The starting design was a 73-residue minibinder that laid its second and third helices against the protein component of ribonuclease P from Eubacteriales. All structures and binding effects described here were predicted by computation, and none was measured.

Target: MSEFITLKDNRDFSRLYRRGKSFVSPVLVTYVIKNKSDNLRFGITTGKKVGKAVKRTRARRVIRAAYYQLYNDLKPGYDFVFVARSKTPFVKSQKVYDAMKNHLESAGVLKK

Starting binder: QTVEEALLAAERLINKIKDNKDSASLYEEHVKNVERLKAEAKDPGFTASQIRRKTRILAMMTKALAEEVAAQQ

Predicted starting complex, target first:
């Protein structure tokens, strides 16, 4: 059983793209929005420019690892979508982690 | 599975990567997550069920990080 809740409905992704705050770096785009619960939920997307299946799998894996590490520092009640960029599968995992942490700090969703 | 087992696995991973400059931020964050569970496991404000959930989360964090460390060899 996964302890991490994922976004499952395309409407949840659309809401983040349309109404969420966005943060952009060369290796990651982060969308953030407050939800109506105390839960943390997330989704990961990869575009066609990320590459074939192996590269998309790498991109998802590095993003997921970064989110897991930051999970306990997050304030409750937010939805996230993390979008891989073309560079994402080619950088070391620390670069994705650092970008994600910076985005979450800028969004004001990390506990003090 | 147990708090002790999850902590041991996480600490072994931390020891593997503590000198790797390409993992410095991830190392520091994982140390924080280990210390958090150690403290919470001793805190009577958390139920056994809450600690079991937090233990599973640490185990998932450790596994995901270990996979990324192995992939960067």
């Amino acid at each position: 059983m996964s302890e991490f809740i994922t976004l499952k409905d395309n409407r949840d992704f659309s809401r983040l793209y349309r109404r969420g705050k966005s943060f952009v770096s060369p290796v990651l785009v982060t969308y953030v929005i407050k939800n109506k619960s105390d839960n943390l939920r997330f989704g990961i997307t990869t575009g066609k420019k990320v590459g074939k299946a192996v590269k998309r799998t790498r991109a998802r894996r590095v993003i997921r690892a970064a989110y897991y590490q930051l999970y306990n520092d997050l304030k409750p009640g937010y939805d996230f979508v993390f979008v891989a960029r073309s560079k994402t599968p080619f950088v070391k995992s620390q670069k994705v982690y650092d970008a994600m942490k910076n985005h979450l700090e800028s969004a004001g969703v990390l506990k003090k | 599975q147990t708090v002790e087992e999850a902590l041991l696995a996480a600490e072994r991973l931390i020891n593997k990567i503590k000198d790797n400059k390409d993992s410095a931020s991830l190392y520091e964050e994982h140390v924080k997550n280990v210390e958090r569970l150690k403290a919470e496991a001793k805190d009577p404000g958390f139920t056994a069920s809450q600690i079991r959930r937090k233990t599973r989360i640490l185990a998932m964090m450790t596994k995901a990080l270990a996979e990324e460390v192995a992939a960067q060899q």

Helix 2 of the binder ran from the target's Gln94 and Tyr97 toward its Asn72 and Asp73. Helix 3 stretched from the target's Glu3, across its Tyr68, to its Arg58 and Arg61. This design was the first incumbent, the best so far against which a mutant was judged.

The first mutant carried Leu26Ser, in helix 2, where leucine had rested against target Ser93, Gln94 and Tyr97. The edit probably impaired binding, and by a large predicted margin. Serine retained only the Tyr97 contact, and nearby binder Ser23 lost its backbone hydrogen bond to target Gln94. Leucine's nonpolar bulk likely helped seat this end of the helix.

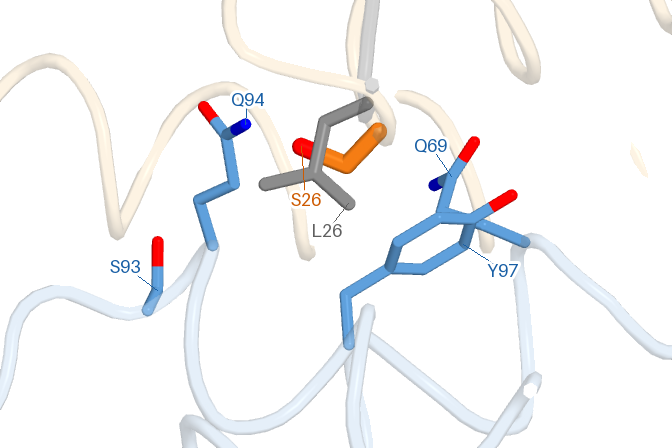
Leu26Ser, with the old side chain gray, the new one orange, and target Gln69, Ser93, Gln94 and Tyr97 blue. In every panel, a dashed line is a polar contact in that particular model; only those that persist from model to model count as bonds in the text.

Glu29Arg replaced a helix 2 glutamate that touched target Gln69, hydrogen-bonded to Tyr97 and sat near the like charge of Asp73. It left the design a much weaker binder in the prediction. No reliable bound arrangement emerged. Although arginine complemented the aspartate's charge, it may have been too long for this spot.

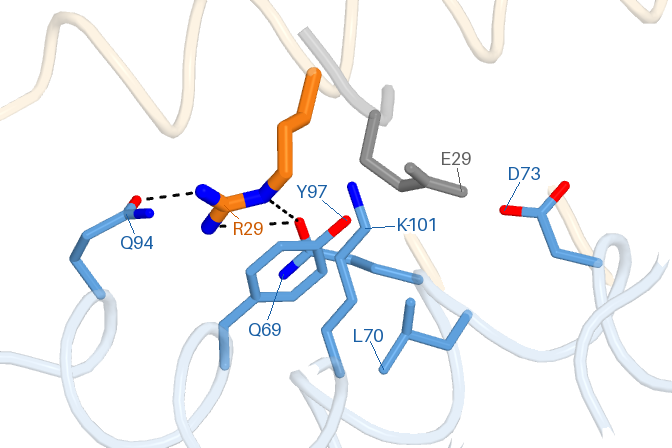
Glu29Arg among target Gln69, Asp73, Tyr97 and Lys101.

Ala24Ser/Leu26Ala altered the start of helix 2, where the alanine's backbone bonded to target Gln94 and the leucine covered Ser93, Gln94 and Tyr97. Should both edits be made, recognition of the target was expected to deteriorate sharply. The binder could not be placed with confidence. Shortening the leucine was the likelier cause, given Leu26Ser, but the edits were not separated.

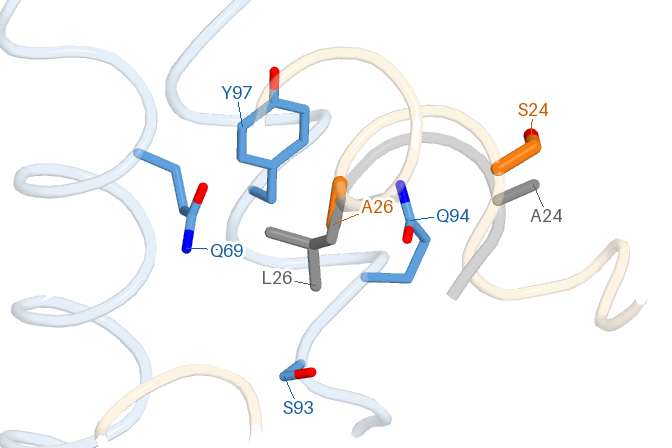
Ala24Ser/Leu26Ala beside target Gln69, Ser93, Gln94 and Tyr97.

Glu29Val/Arg53Tyr changed the glutamate beside target Gln69 and Tyr97, along with a helix 3 arginine that formed a salt bridge with target Glu3 and a hydrogen bond with Tyr71. As computed, the pair appeared to compromise binding severely. There was no trustworthy pose to inspect. Valine lacked a hydrogen-bonding side chain and tyrosine a positive charge, and either could have mattered.

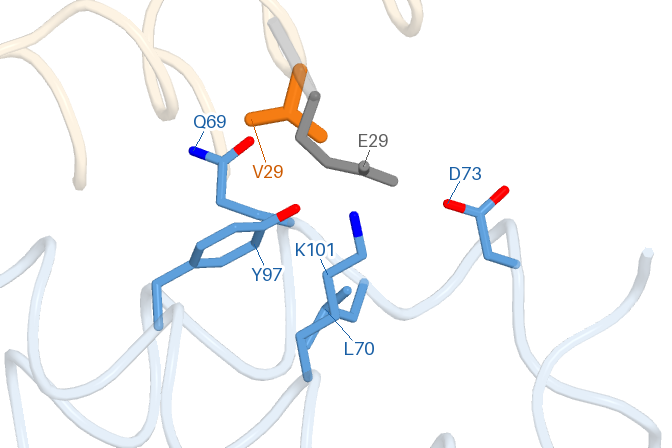
Glu29Val with target Gln69, Leu70, Asp73 and Tyr97.

Met61Gln fell in helix 3, where methionine had leaned on target Tyr68. Under this edit, predicted affinity went up greatly, and the mutant became the incumbent. Glutamine kept that packing and added a hydrogen bond to the backbone of Tyr68, while its own backbone bonded to target Gln69. An amide of roughly methionine's size apparently suited a site offering both an aromatic ring and polar backbone atoms.

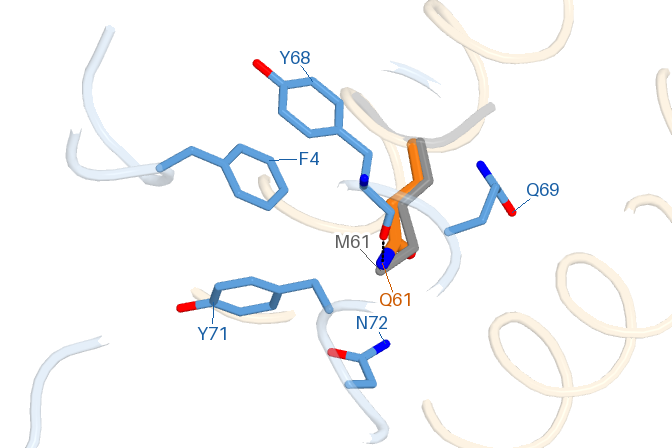
Met61Gln facing target Tyr68, Gln69, Tyr71 and Asn72.

Asp22Ala/Gln61Phe exchanged that glutamine, with its bonds to target Tyr68 and Gln69, and a loop aspartate paired with target Lys92. Swapping in these residues was predicted to leave a far weaker binder. The modelling settled on no dependable complex. The loss of a salt bridge, the loss of the amide or crowding by the rigid ring might each have contributed.

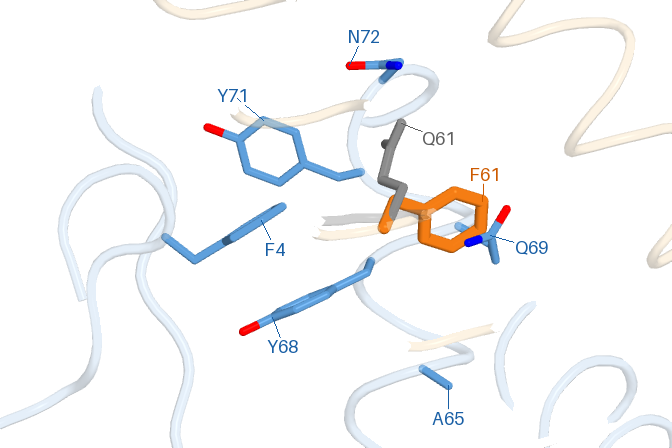
Gln61Phe, laid onto the earlier design's pose, near target Phe4, Tyr68, Gln69 and Tyr71.

Leu26His/Ile57Tyr put rings in both helices. The leucine had contacted target Gln69, Ser93 and Tyr97, and the isoleucine target Glu3 and Tyr71. By prediction, the pair probably impaired binding badly. Yet histidine hydrogen-bonded to target Ser93 and tyrosine reached Phe4. Elsewhere, binder Arg53 and Glu68 lost their hydrogen bonds to target Tyr71 and Ser93, respectively, suggesting that one or both rings disturbed their neighbours.

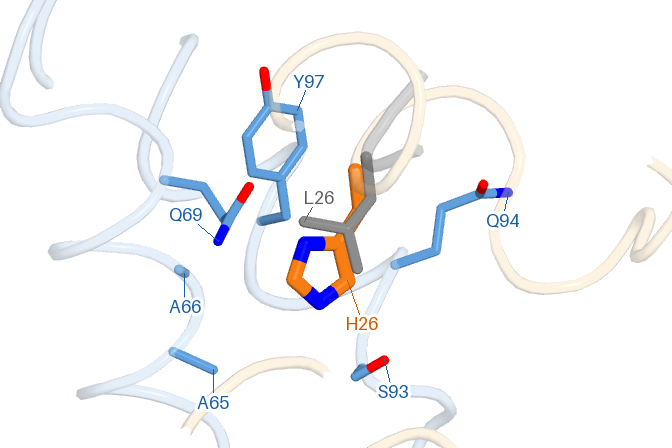
Leu26His surrounded by target Gln69, Ser93, Gln94 and Tyr97.

Arg53Glu reversed the charge of the residue that engaged target Glu3 and Tyr71. This left the design, as modelled, a much weaker binder. Glutamate made no lasting contact with the target, and binder Ile57 also came away from Glu3. Turning a salt bridge into a meeting of two acids plausibly loosened this end of helix 3.

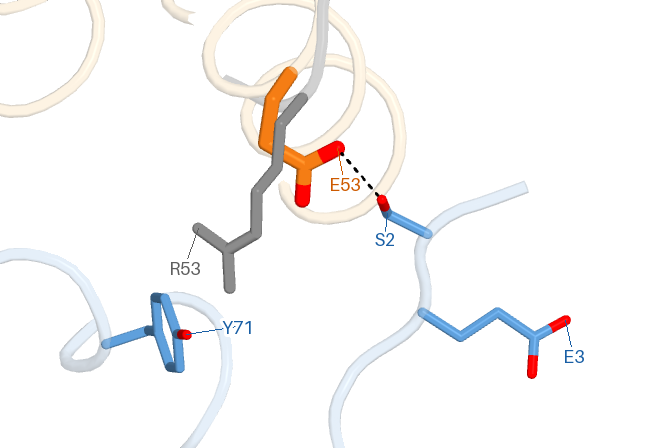
Arg53Glu opposite target Ser2, Glu3 and Tyr71.

Ala24Lys/Ser25Lys replaced two residues whose backbones bonded to target Gln94, the serine also hydrogen-bonding to Gln94 and Asp98 through its side chain. Were both lysines introduced, recognition was forecast to deteriorate greatly. The backbone bonds survived, and binder Lys25 even formed a salt bridge with target Asp98, so the contacts did not readily explain the result. Extra positive charge may have been unwelcome against so basic a target.

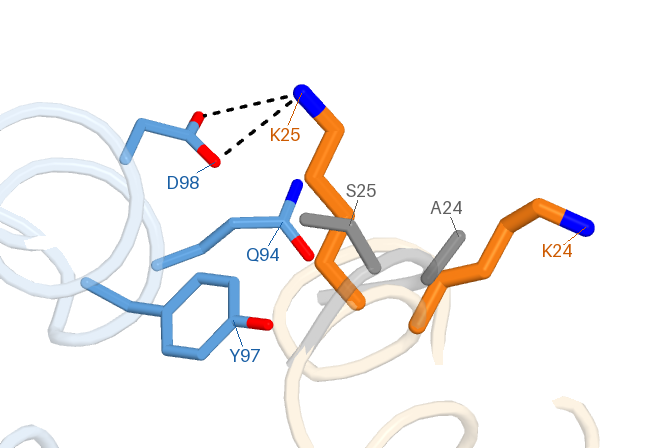
Ala24Lys/Ser25Lys alongside target Gln94, Tyr97 and Asp98.

Glu68Trp, late in helix 3, replaced a glutamate that made salt bridges with target Arg58 and Arg61 and a hydrogen bond with Ser93. In the calculations it appeared to compromise binding heavily. Tryptophan lay against target Arg61, Val62 and Ser93 but made none of those polar bonds. Bulk was seemingly no substitute for negative charge beside two arginines.

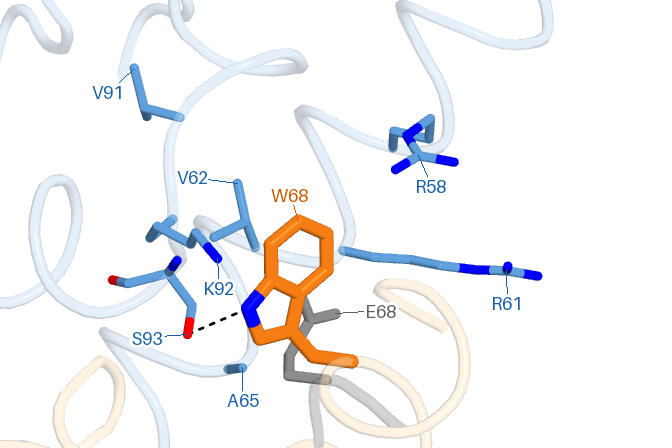
Glu68Trp with target Arg58, Arg61, Val62 and Ser93.

Glu29Gln/Gln72Glu moved a negative charge from helix 2 to the end of helix 3. The glutamate had contacted target Gln69 and Tyr97 close to Asp73, while the glutamine had only grazed target Arg58, Lys92 and Ser93. Under these edits, computed affinity went up, and both joined Met61Gln in the incumbent. Binder Gln29 hydrogen-bonded to target Asp73, Tyr97 and the backbone of Gln69. Binder Glu72 formed a salt bridge with target Arg58 and hydrogen bonds with Ser93. Relieved repulsion, added attraction or both could have accounted for the gain.

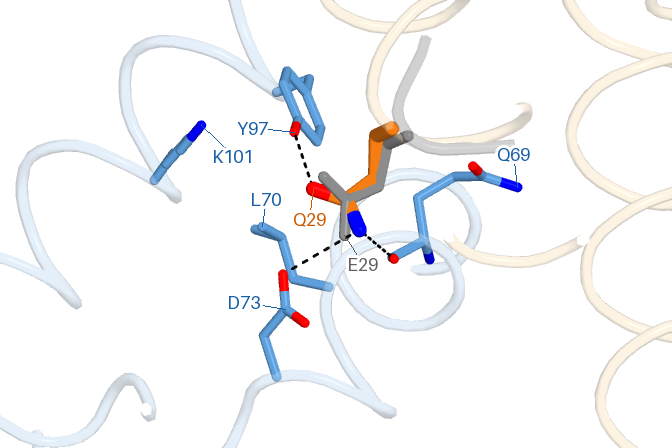
Glu29Gln amid target Gln69, Leu70, Asp73 and Tyr97.

Leu26Ser/Glu72Gln combined serine in place of the leucine on target Ser93, Gln94 and Tyr97 with reversal of the edit that had engaged target Arg58. Swapping in the pair was expected to leave a weaker binder. Serine scarcely reached the target, and glutamine kept a hydrogen bond to Ser93 but lacked the salt bridge. Since Leu26Ser had been costly alone, this did not establish the worth of binder Glu72.

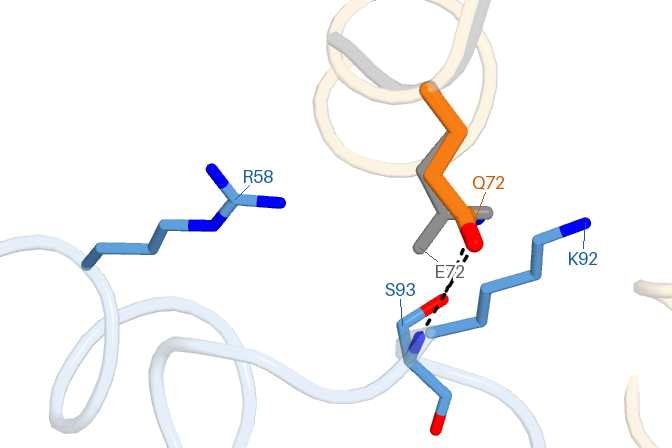
Glu72Gln near target Arg58, Lys92 and Ser93.

Ala24His enlarged a residue whose only contact was a backbone hydrogen bond to target Gln94. The model indicated that it probably made no real difference to binding, and the incumbent stayed. Histidine merely brushed Gln94, which suggested that the side chain here lay mostly outside the interface.

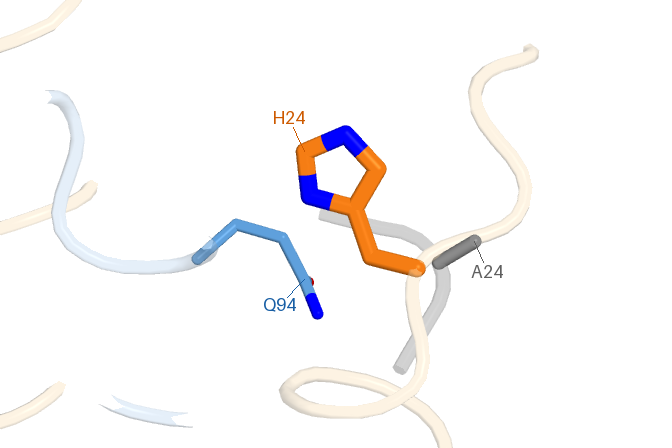
Ala24His next to target Gln94.

Lys32Gln neutralized a helix 2 lysine that formed a salt bridge with target Asp73. It left the design about as good a binder in the prediction and was not kept. Glutamine found no consistent partner on the target. The bridge may have been dispensable because binder Arg36 also paired with Asp73.

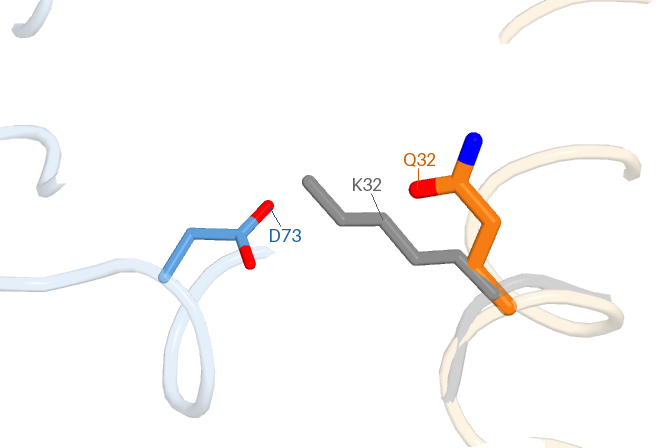
Lys32Gln across from target Asp73.

His30Phe/Gln61Met changed a helix 2 histidine that skimmed target Gln69, and restored methionine where glutamine had bonded to the backbone of target Tyr68. Should both be made, recognition was predicted to continue essentially unaltered, so the incumbent stood. Phenylalanine likewise only skimmed Gln69, while methionine kept the Tyr68 packing without the side-chain hydrogen bond. Given the large earlier effect of Met61Gln, either phenylalanine compensated or the amide mattered less once binder Gln29 and Glu72 were present. The contacts did not settle which.

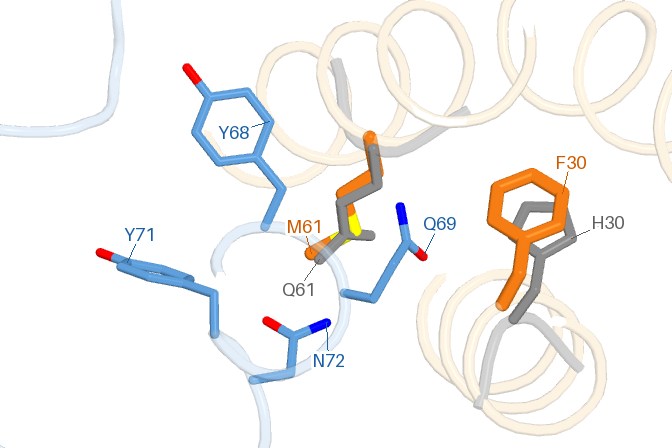
His30Phe/Gln61Met with target Tyr68, Gln69, Tyr71 and Asn72.

Leu65Lys placed a charge in helix 3, where leucine had made only glancing contact with target Gln69. According to the modelling, it appeared to compromise binding. Lysine was only marginally in touch with target Gln69 and Ser93, but binder Leu26 lost its packing against Ser93. The effect may have been indirect, with binder Leu65 normally supporting the neighbouring helix.

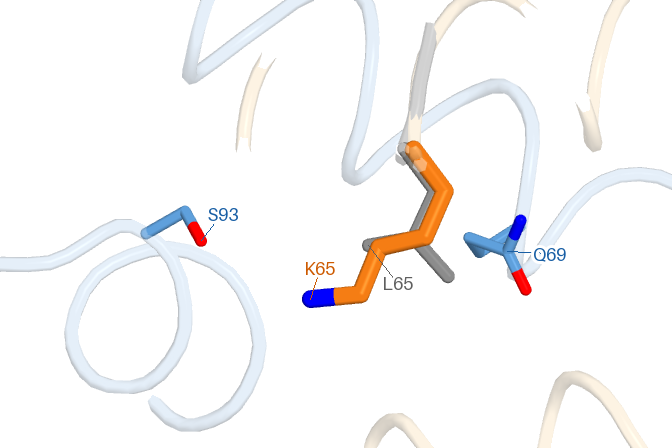
Leu65Lys beside target Gln69 and Ser93.

The best design overall was the incumbent carrying Glu29Gln/Met61Gln/Gln72Glu. It was predicted to bind far better than the start, with a confidently modelled interface.

Final binder: QTVEEALLAAERLINKIKDNKDSASLYEQHVKNVERLKAEAKDPGFTASQIRRKTRILAMQTKALAEEVAAEQ

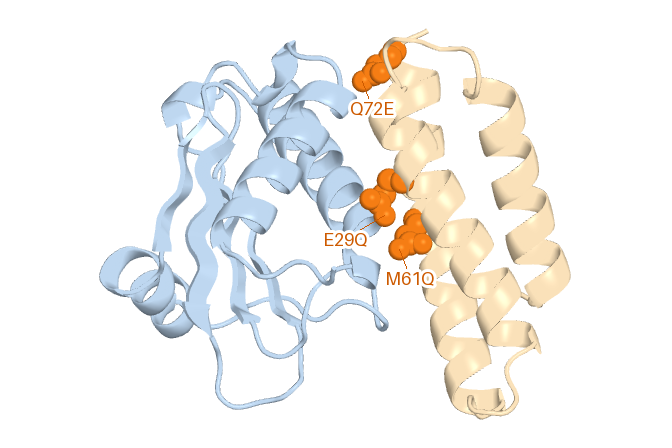
The whole final complex, with the target pale blue, the binder pale orange and the side chains of Glu29Gln/Met61Gln/Gln72Glu as orange spheres.

Taken together, the predictions favored a helix 3 whose charges complemented the target at both ends. Binder Arg53, accompanied by the untested Arg56, faced target Glu3, while binder Glu68 and Glu72 met the basic patch around target Arg58. Between them, binder Ile57, Met60 and Ala64 supplied nonpolar packing across target Phe4, Tyr68 and Tyr71. Glutamine was the best-supported choice at binder position 61, although methionine did as well in one later combination. On helix 2, the predictions favored leucine at position 26 against target Ser93, Gln94 and Tyr97, and a neutral amide at position 29 beside target Asp73, though that amide's gain was seen only together with binder Glu72.

They disfavored shrinking binder Leu26, placing an acid at position 53, trading the charge at 68 for bulk, and introducing arginine at 29, lysine at 65 or lysines at both 24 and 25. Rings at binder positions 26, 53, 57 and 61 also fared poorly, but were tried only alongside other edits. Histidine at 24 and glutamine at 32 were tolerated, making those binder positions the likeliest places for variation.